The target was bS6, a protein of the small ribosomal subunit, from an Omnitrophica bacterium. Its binding site lay across a beta sheet and adjoining loops. The strands presented hydrophobic side chains such as Met7, Ile9, Phe43, Leu62 and Val92, along with charged ones including Glu5, Arg46, Arg47, Arg88 and Lys94. The loops contributed Leu48, Ala49, Tyr50 and Ile52.

Target sequence: MPAYEAMIIFRPGLGEEEQKARVSEVENILKENQAALQSSQVFGKRRLAYEINKYKEGLYYLINFSASGGAAVSRLKAACNINENVLRVLVVKKEAKSG

Starting nanobody: EVQLVESGGGVVQPGGSLRLSCVASRISVEYGFLAWYRQTPGNQRDWLATIIPGGYTTYADSVKGRFTVSRDNAKNTVYLQMNSLRPEDTALYYCRDLFGGYWGQGTLVTVSS

Computed backbone of the complex, before any changes:
């Protein structure tokens, strides 16, 4: 099953409870679309390489998962694109099998 | 516009080492999401490694333990140190700005006996 790493940047004004809720939403989208979660980690606020929607910082979140086909990735991207709390979603397809 | 220029490719023997460089313009490697990919003929580009702000790195299983990504913020450069090279590592190697979606032109690595 192909493995993926999604890097999601949330707007910087989220409190801890809001962060947990936003992370849970992402995790649930993946689980509902037959993805197996491997890791889910918030790295905190960081400066952005360039400005997005006048924000110069963002809350960085990384999630690693595996999924068959493209549905989980497509659903995640679609949900993030309409989510006002998400500044950017980036998905990297990793190798399908280990070394 | 963001520009990424890879260099350091060449011909090496199996077991050898090579360090690739990716010099970035109009994006800070310190605050950027940078990745290395490679491509063999007839195949899509395969992800190898990512480095993000704060120095977190991840690697594809096929290169873990052999390849190391690093950066030099003063030179605005990302490196890929490749050790224990194998013939199957022969490929065109690309640097990518994941955030903006920009690619470099690539640098060719050939591992042959």
């Amino acid at each position: 099953m192909p493995a993926y790493e999604a890097m999601i940047i949330f707007r910087p004004g989220l409190g801890e409870e809001e962060q947990k809720a936003r992370v849970s939403e992402v995790e649930n989208i993946l689980k509902e679309n037959q993805a197996a979660l491997q890791s889910s980690q918030v790295f905190g606020k960081r400066r952005l390489a360039y400005e997005i929607n006048k924000y110069k910082e963002g809350l960085y979140y990384l999630i690693n998962f595996s999924a068959s086909g493209g549905a989980a990735v497509s659903r995640l991207k679609a949900a993030c694109n309409i989510n006002e709390n998400v500044l950017r979603v980036l998905v990297v397809k990793k190798e399908a099998k280990s070394g | 516009e963001v520009q990424l220029v890879e260099s350091g490719g060449g011909v090496v023997q199996p077991g050898g080492s090579l360090r690739l460089s990716c010099v970035a313009s109009r994006i800070s490697v310190e605050y950027g999401f940078l990745a290395w990919y490679r491509q063999t003929p007839g195949n899509q580009r395969d992800w190898l490694a990512t480095i993000i702000p704060g120095g977190y790195t991840t690697y594809a299983d096929s290169v873990k333990g052999r390849f190391t990504v690093s950066r030099d913020n003063a030179k605005n450069t990302v490196y890929l140190q490749m050790n224990s090279l194998r013939p199957e590592d022969t490929a065109l190697y690309y640097c990518r700005d994941l955030f903006g979606g920009y690619w470099g032109q690539g640098t060719l690595v050939t591992v042959s006996s």

Every structure and effect described here came from computational prediction, and none was measured. Residues are numbered sequentially along each chain, without an antibody numbering scheme. All substitutions were in the binder, and each step was made on and compared with the template, the best design up to that point.

## Step 1: Phe33Ile

In the starting binder, Phe33 of CDR1 packed against the target's Met7, Ile9 and Tyr60. Replacing it with isoleucine was predicted to boost binding greatly, and this design became the template.

Ile33 kept Met7 and Tyr60 but let go of Ile9. Binder Asp97 gained a hydrogen bond to target Tyr50, as did the Pro53 backbone to target Arg46, while Ser62 and Gly100 lost theirs to target Glu95 and Tyr50. A smaller hydrophobic side chain may have let the binder settle more comfortably on the sheet.

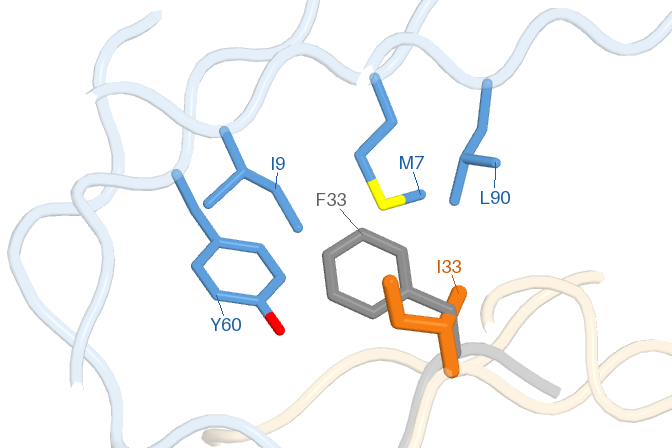
Phe33Ile near target Met7, Ile9 and Tyr60, with the old side chain gray, the new one orange and target residues blue. Here and below, any dashes link polar atoms that lie close in one sampled model; the discussion ignores those that don't recur across predictions.

## Step 2: Tyr31His/Gly100His

Tyr31 in CDR1 rested on the target's Arg47 and Ala49, and Gly100 in CDR3 grazed target Tyr50. With histidine at both positions, predicted affinity fell.

His31 kept the same partners and His100 packed on Tyr50, but binder Asp97 lost its hydrogen bond to that tyrosine. The added ring may have crowded the spot, though neither substitution was tested alone.

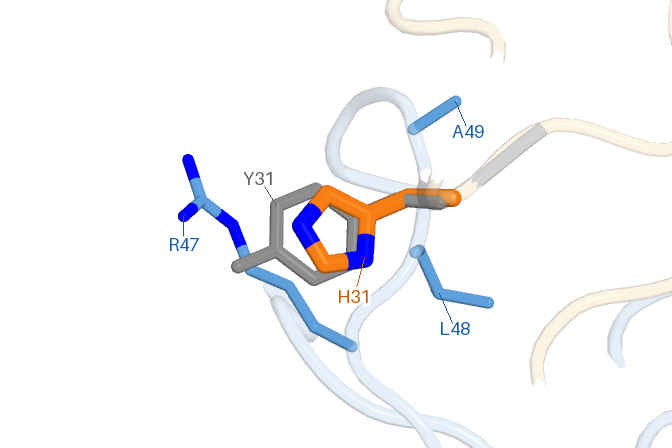
Tyr31His beside target Arg47, Leu48 and Ala49.

## Step 3: Thr58Lys

Thr58 in CDR2 both packed against and hydrogen-bonded to the target's Glu5. A lysine here was expected to reduce affinity sharply.

Lys58 still touched Glu5, but without the hydrogen bond, and its positive charge lay near target Lys94. Binder Ile27 and Asp97 also lost contacts with target Tyr50. Lysine might seem a natural partner for glutamate, but it probably fitted poorly in the threonine's place, with repulsion adding to the cost.

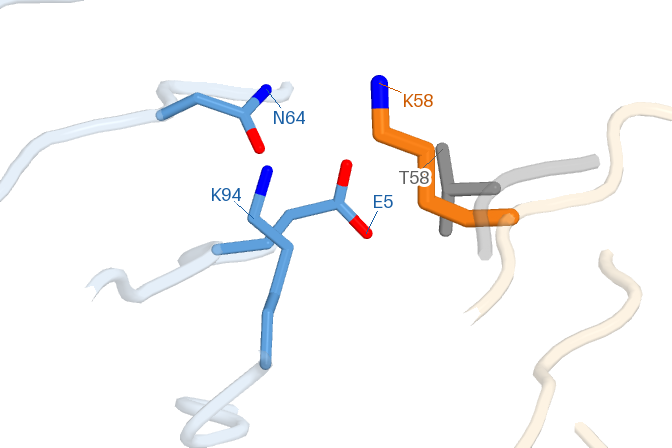
Thr58Lys with target Glu5, Asn64 and Lys94.

## Step 4: Tyr31Asp/Ile52Ala

This step altered Tyr31, on the target's Arg47 and Ala49, and the binder's Ile52, a CDR2 residue lying on target Met7 and Phe43. By the model, the resulting design was far less likely to bind.

Asp31 retained both partners, whereas Ala52 only brushed Met7. New hydrogen bonds formed to target Glu5 and Arg88, and the one to Arg46 disappeared. Lost hydrophobic cover at position 52 was a plausible cause, although the pairing left this uncertain.

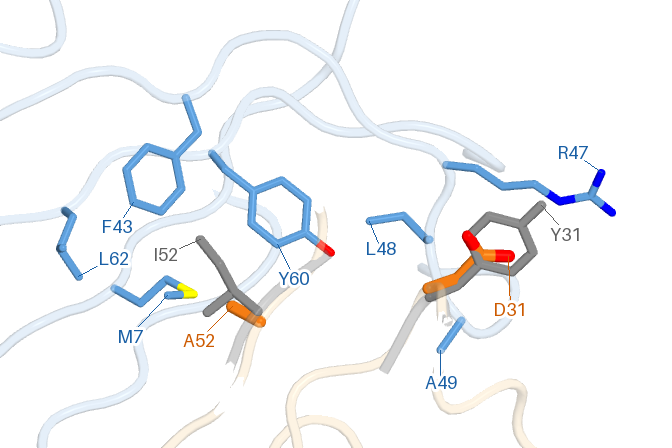
Tyr31Asp/Ile52Ala among target Met7, Phe43, Arg47 and Ala49.

## Step 5: Thr58Trp

Tryptophan replaced Thr58, the hydrogen-bonding partner of target Glu5. Predicted affinity fell steeply.

The model could not place this binder with confidence, so no new contacts could be described. Taken with the lysine result, this suggested that the position suited a compact side chain with a hydroxyl group.

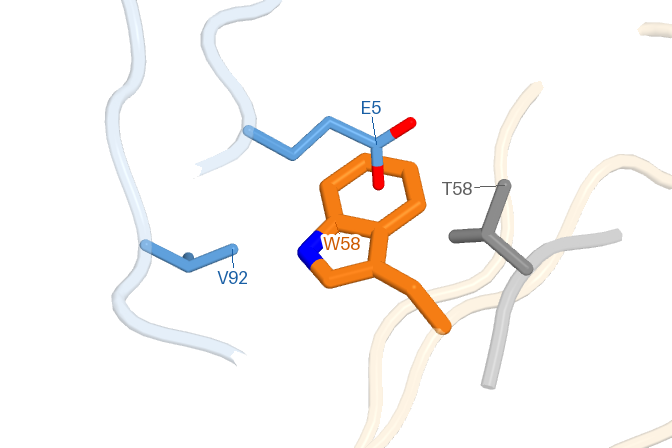
Thr58Trp near target Glu5 and Val92.

## Step 6: Tyr59Thr/Gly100Ser

Tyr59 in CDR2 and Gly100 in CDR3 made only glancing contact with the target's Lys94 and Tyr50, respectively. Changing both left predicted affinity about the same, and the template was retained.

Thr59 had no consistent partner, Ser100 still skimmed Tyr50, and binder Phe99 picked up target Ala49. Both positions seemed peripheral enough to accept small polar residues.

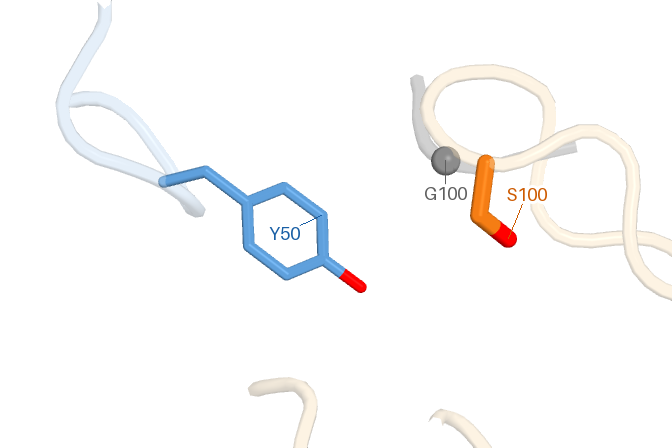
Gly100Ser next to target Tyr50.

## Step 7: Tyr59Asp/Phe99Tyr

Aspartate replaced the lightly engaged Tyr59, near target Lys94, and tyrosine replaced Phe99, which nestled among the target's Ile9, Tyr50, Ile52 and Arg88. The pair was predicted to diminish binding severely.

Asp59 hardly reached Lys94. Tyr99 traded Arg88 for Ala49, and binder Asp97 lost its hydrogen bond to Tyr50. An extra hydroxyl may have been awkward in this largely hydrophobic pocket, but the aspartate could also have contributed.

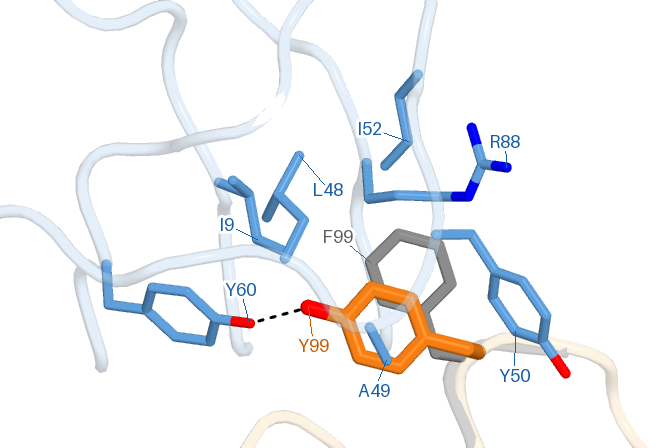
Phe99Tyr among target Ile9, Ala49, Tyr50, Ile52 and Arg88.

## Step 8: Ile33Gln/Thr58Ala

Ile33 sat on the target's Met7 and Tyr60, while Thr58 bonded to target Glu5. Substituting both made the design much less likely to bind, by the model.

No reliable binding pose emerged. Glutamine brought a polar amide to a hydrophobic patch and alanine removed a hydrogen-bonding hydroxyl, so either could have been responsible.

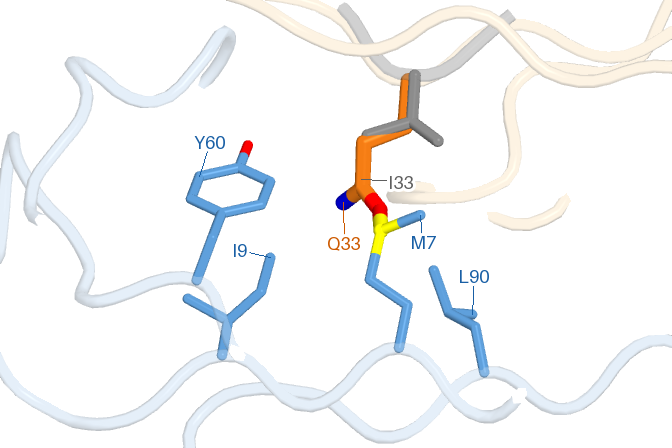
Ile33Gln near target Met7, Ile9 and Tyr60.

## Step 9: Gly54Asp/Tyr56Phe

In CDR2, Gly54 lay just within reach of the target's Arg46, and Tyr56 packed on target Phe43 and Leu62. This double substitution was expected to reduce affinity.

Asp54 formed a salt bridge with Arg46 and Phe56 kept both partners, so the contacts did not explain the loss. The loop may have needed glycine's backbone freedom, or the tyrosine's hydroxyl may have mattered.

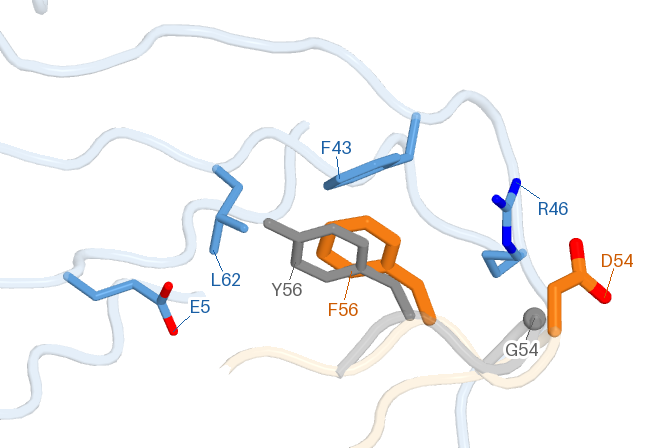
Gly54Asp/Tyr56Phe with target Glu5, Phe43, Arg46 and Leu62.

## Step 10: Asp97Val/Leu98Phe

In CDR3, Asp97 hydrogen-bonded to the target's Tyr50 and Leu98 leaned on target Val92. With valine and phenylalanine in their places, predicted affinity dropped a long way.

Val97 made no lasting contact, Phe98 shifted to target Leu90, and binder Phe99 lost the target's Ile52. Removing a charge while adding bulk may have rearranged the loop, though their separate effects were unknown.

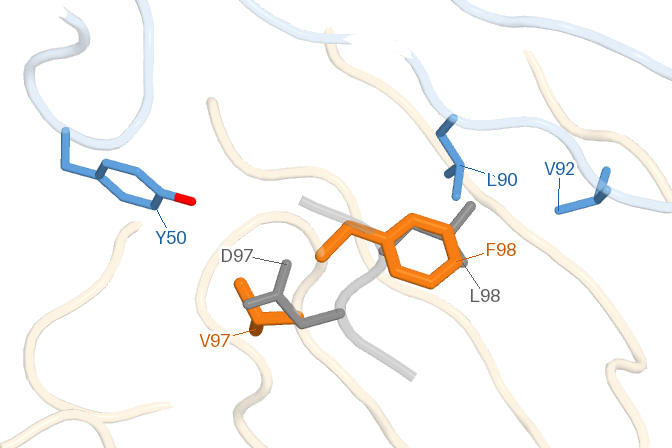
Asp97Val/Leu98Phe near target Tyr50, Leu90 and Val92.

## Step 11: Ile52Val

The binder's Ile52, against target Met7 and Phe43, was shortened by one carbon. The change was predicted to diminish binding greatly.

Val52 touched the same residues. Binder Tyr56 gained a hydrogen bond to target Glu5, while Leu98 came away from target Val92. These shifts hardly accounted for so large a loss, but together with the alanine variant they hinted that isoleucine's full volume was needed.

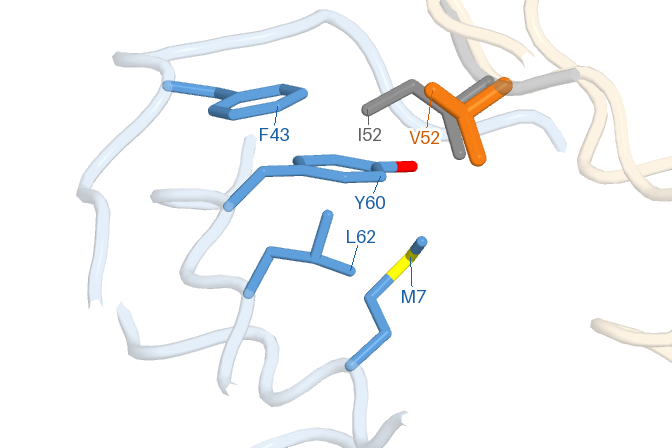
Ile52Val against target Met7, Phe43, Tyr60 and Leu62.

## Step 12: Asp97Asn

Asp97, hydrogen-bonded to target Tyr50, was exchanged for its neutral counterpart. By the model, this design was less likely to bind.

Asn97 had no stable contact with the target, and binder Leu98 again left target Val92. Since asparagine is nearly the same shape as aspartate, the missing charge was a likely cause.

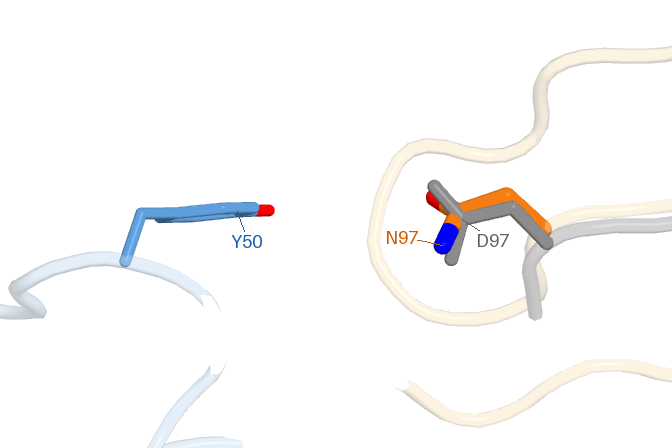
Asp97Asn beside target Tyr50.

## Step 13: Asp97Glu

The same aspartate, still bonded to target Tyr50 in the template, next became glutamate. Affinity was expected to stay essentially unchanged, and the substitution was not carried forward.

Like asparagine, Glu97 lost the Tyr50 bond, and binder Leu98 lost target Val92, although Phe99 gained target Leu48. The comparison suggested that negative charge at 97 mattered more than that particular hydrogen bond, perhaps because the site was rich in arginine.

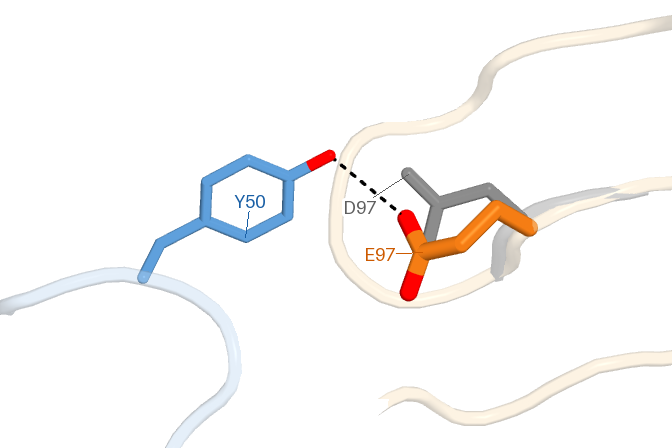
Asp97Glu beside target Tyr50.

## Step 14: Tyr31Asp/Tyr56Arg

Two tyrosines were replaced: Tyr31, on the target's Arg47 and Ala49, and Tyr56, on target Phe43 and Leu62. Predicted affinity declined.

Both new residues kept those partners, and Asp31 added a salt bridge with Arg47. Binder Asp97 and Phe99 gained packing on the target's loop, but Pro53 lost its backbone bond to target Arg46. Arginine may have been a poor replacement for a ring on a hydrophobic patch, though it was not tested alone.

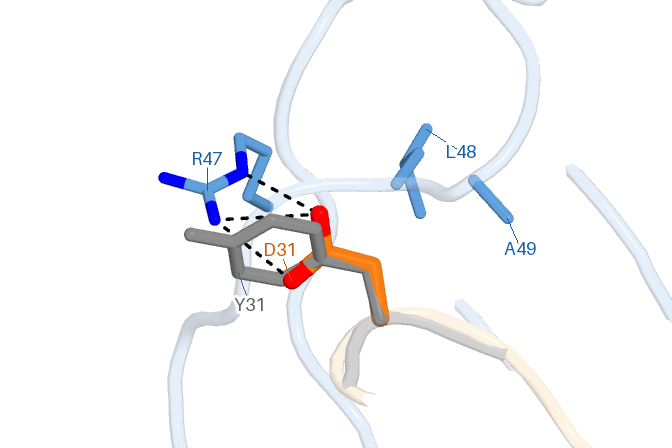
Tyr31Asp with target Arg47, Leu48 and Ala49.

## Step 15: Pro53Tyr/Gly54Asp

Pro53 packed on the target's Arg46 and Tyr60 and made a backbone hydrogen bond to that arginine, which its neighbour Gly54 only grazed. Replacing both was expected to reduce affinity considerably.

Asp54 again formed a salt bridge with Arg46, but Tyr53 lost the backbone bond and the Tyr60 contact. Contacts shifted in CDR1 and CDR3 as well. Proline and glycine often shape tight turns, and changing them together may have distorted CDR2.

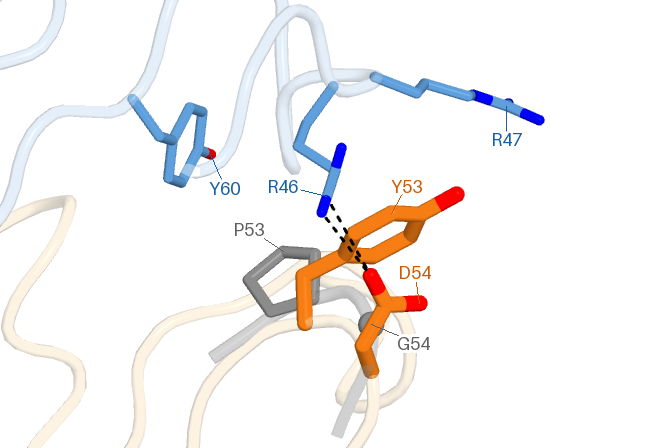
Pro53Tyr/Gly54Asp near target Arg46, Arg47 and Tyr60.

## Step 16: Tyr31Asp/Phe99Leu

Tyr31, against the target's Arg47 and Ala49, was changed along with Phe99, which touched target Ile9, Tyr50, Ile52 and Arg88. The combination was expected to enhance affinity, and it became the template.

Asp31 kept its packing and formed a salt bridge with Arg47, while Leu99 held every partner except Ile9. Binder Asp97 gained packing on Tyr50, and Leu98 lost target Val92. Charge pairing and a more compact hydrophobic residue could both have helped. Neither was isolated, and Asp31 had also appeared in two designs predicted to bind more weakly.

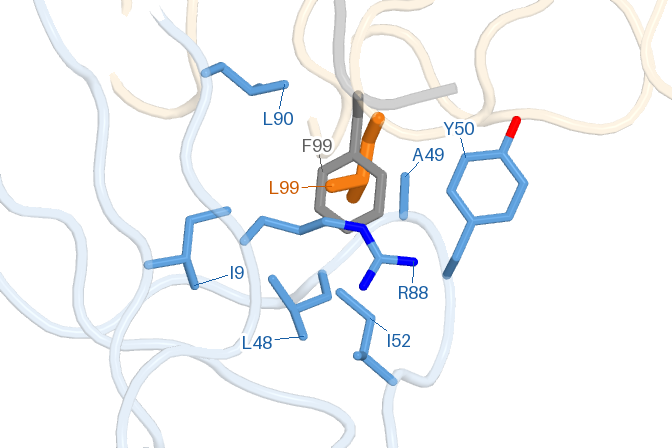
Phe99Leu among target Ile9, Tyr50, Ile52 and Arg88.

## Step 17: Asp31Leu/Ile52Phe

Asp31 now packed on the target's Arg47 and Ala49 and paired with the arginine's charge, while the binder's Ile52 touched target Met7. Putting leucine and phenylalanine there was predicted to diminish binding drastically.

Leu31 added target Leu48 but gave up the salt bridge, and Phe52 added target Leu62. The lost charge pair or a poorly fitting ring may have outweighed the extra hydrophobic contact.

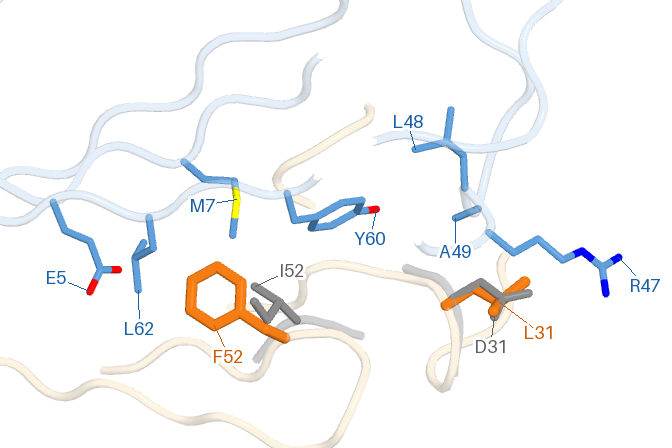
Asp31Leu/Ile52Phe with target Met7, Arg47, Leu48 and Leu62.

## Step 18: Tyr102Gly

Tyr102, at the end of CDR3, made only faint contact with target Tyr50. With glycine there, the design was less likely to bind, by the model.

Gly102 had no regular target contact. Losing so light a touch explained little, and the tyrosine may instead have helped support the loop.

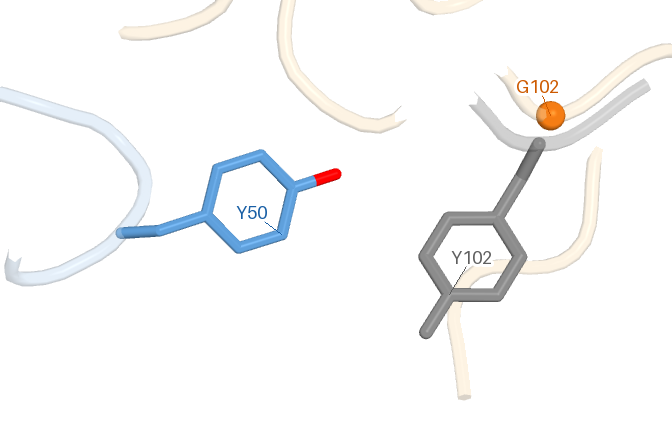
Tyr102Gly near target Tyr50.

## The final design and its target

The best design came from step 16 and carried Tyr31Asp/Phe33Ile/Phe99Leu. It had a confidently modelled interface and was predicted to bind far better than the starting nanobody.

Final nanobody: EVQLVESGGGVVQPGGSLRLSCVASRISVEDGILAWYRQTPGNQRDWLATIIPGGYTTYADSVKGRFTVSRDNAKNTVYLQMNSLRPEDTALYYCRDLLGGYWGQGTLVTVSS

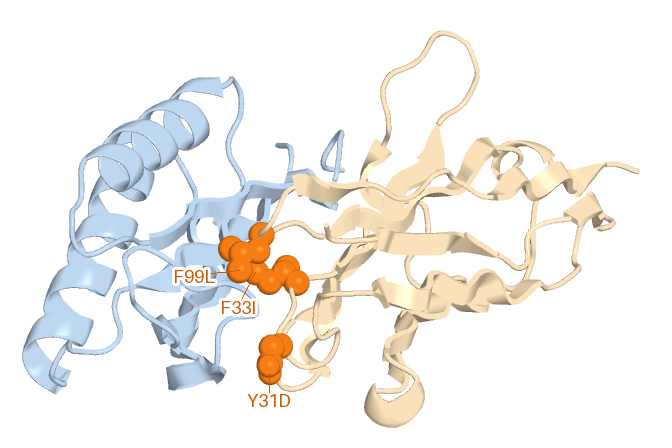
The final complex, with the target pale blue, the binder pale orange and the side chains that differ from the start as orange spheres.

On the target's sheet, the predictions favored closely fitted hydrophobic side chains. Isoleucine at binder position 33, over target Met7 and Tyr60, gave the clearest gain. Isoleucine was also preferred at binder position 52, where every design with a smaller or larger residue fared much worse. Binder Tyr56 covered target Phe43 and Leu62, and framework Trp47 covered target Val92 and Lys94, although Trp47 was never varied.

Around the edges, the predictions favored threonine at binder position 58 for target Glu5 and an acidic residue at 97, near target Tyr50. They also favored, as a pair, aspartate at 31 facing target Arg47 and leucine at 99 against the target's Tyr50, Ile52 and Arg88. Binder positions 59 and 100 tolerated small polar residues.

The predictions argued against long or bulky residues at binder position 58, a neutral one at 97, and stripping the side chain from 102. They also favored leaving the binder's Pro53 and Gly54 intact, since neither design with a new salt bridge to target Arg46 improved on its template.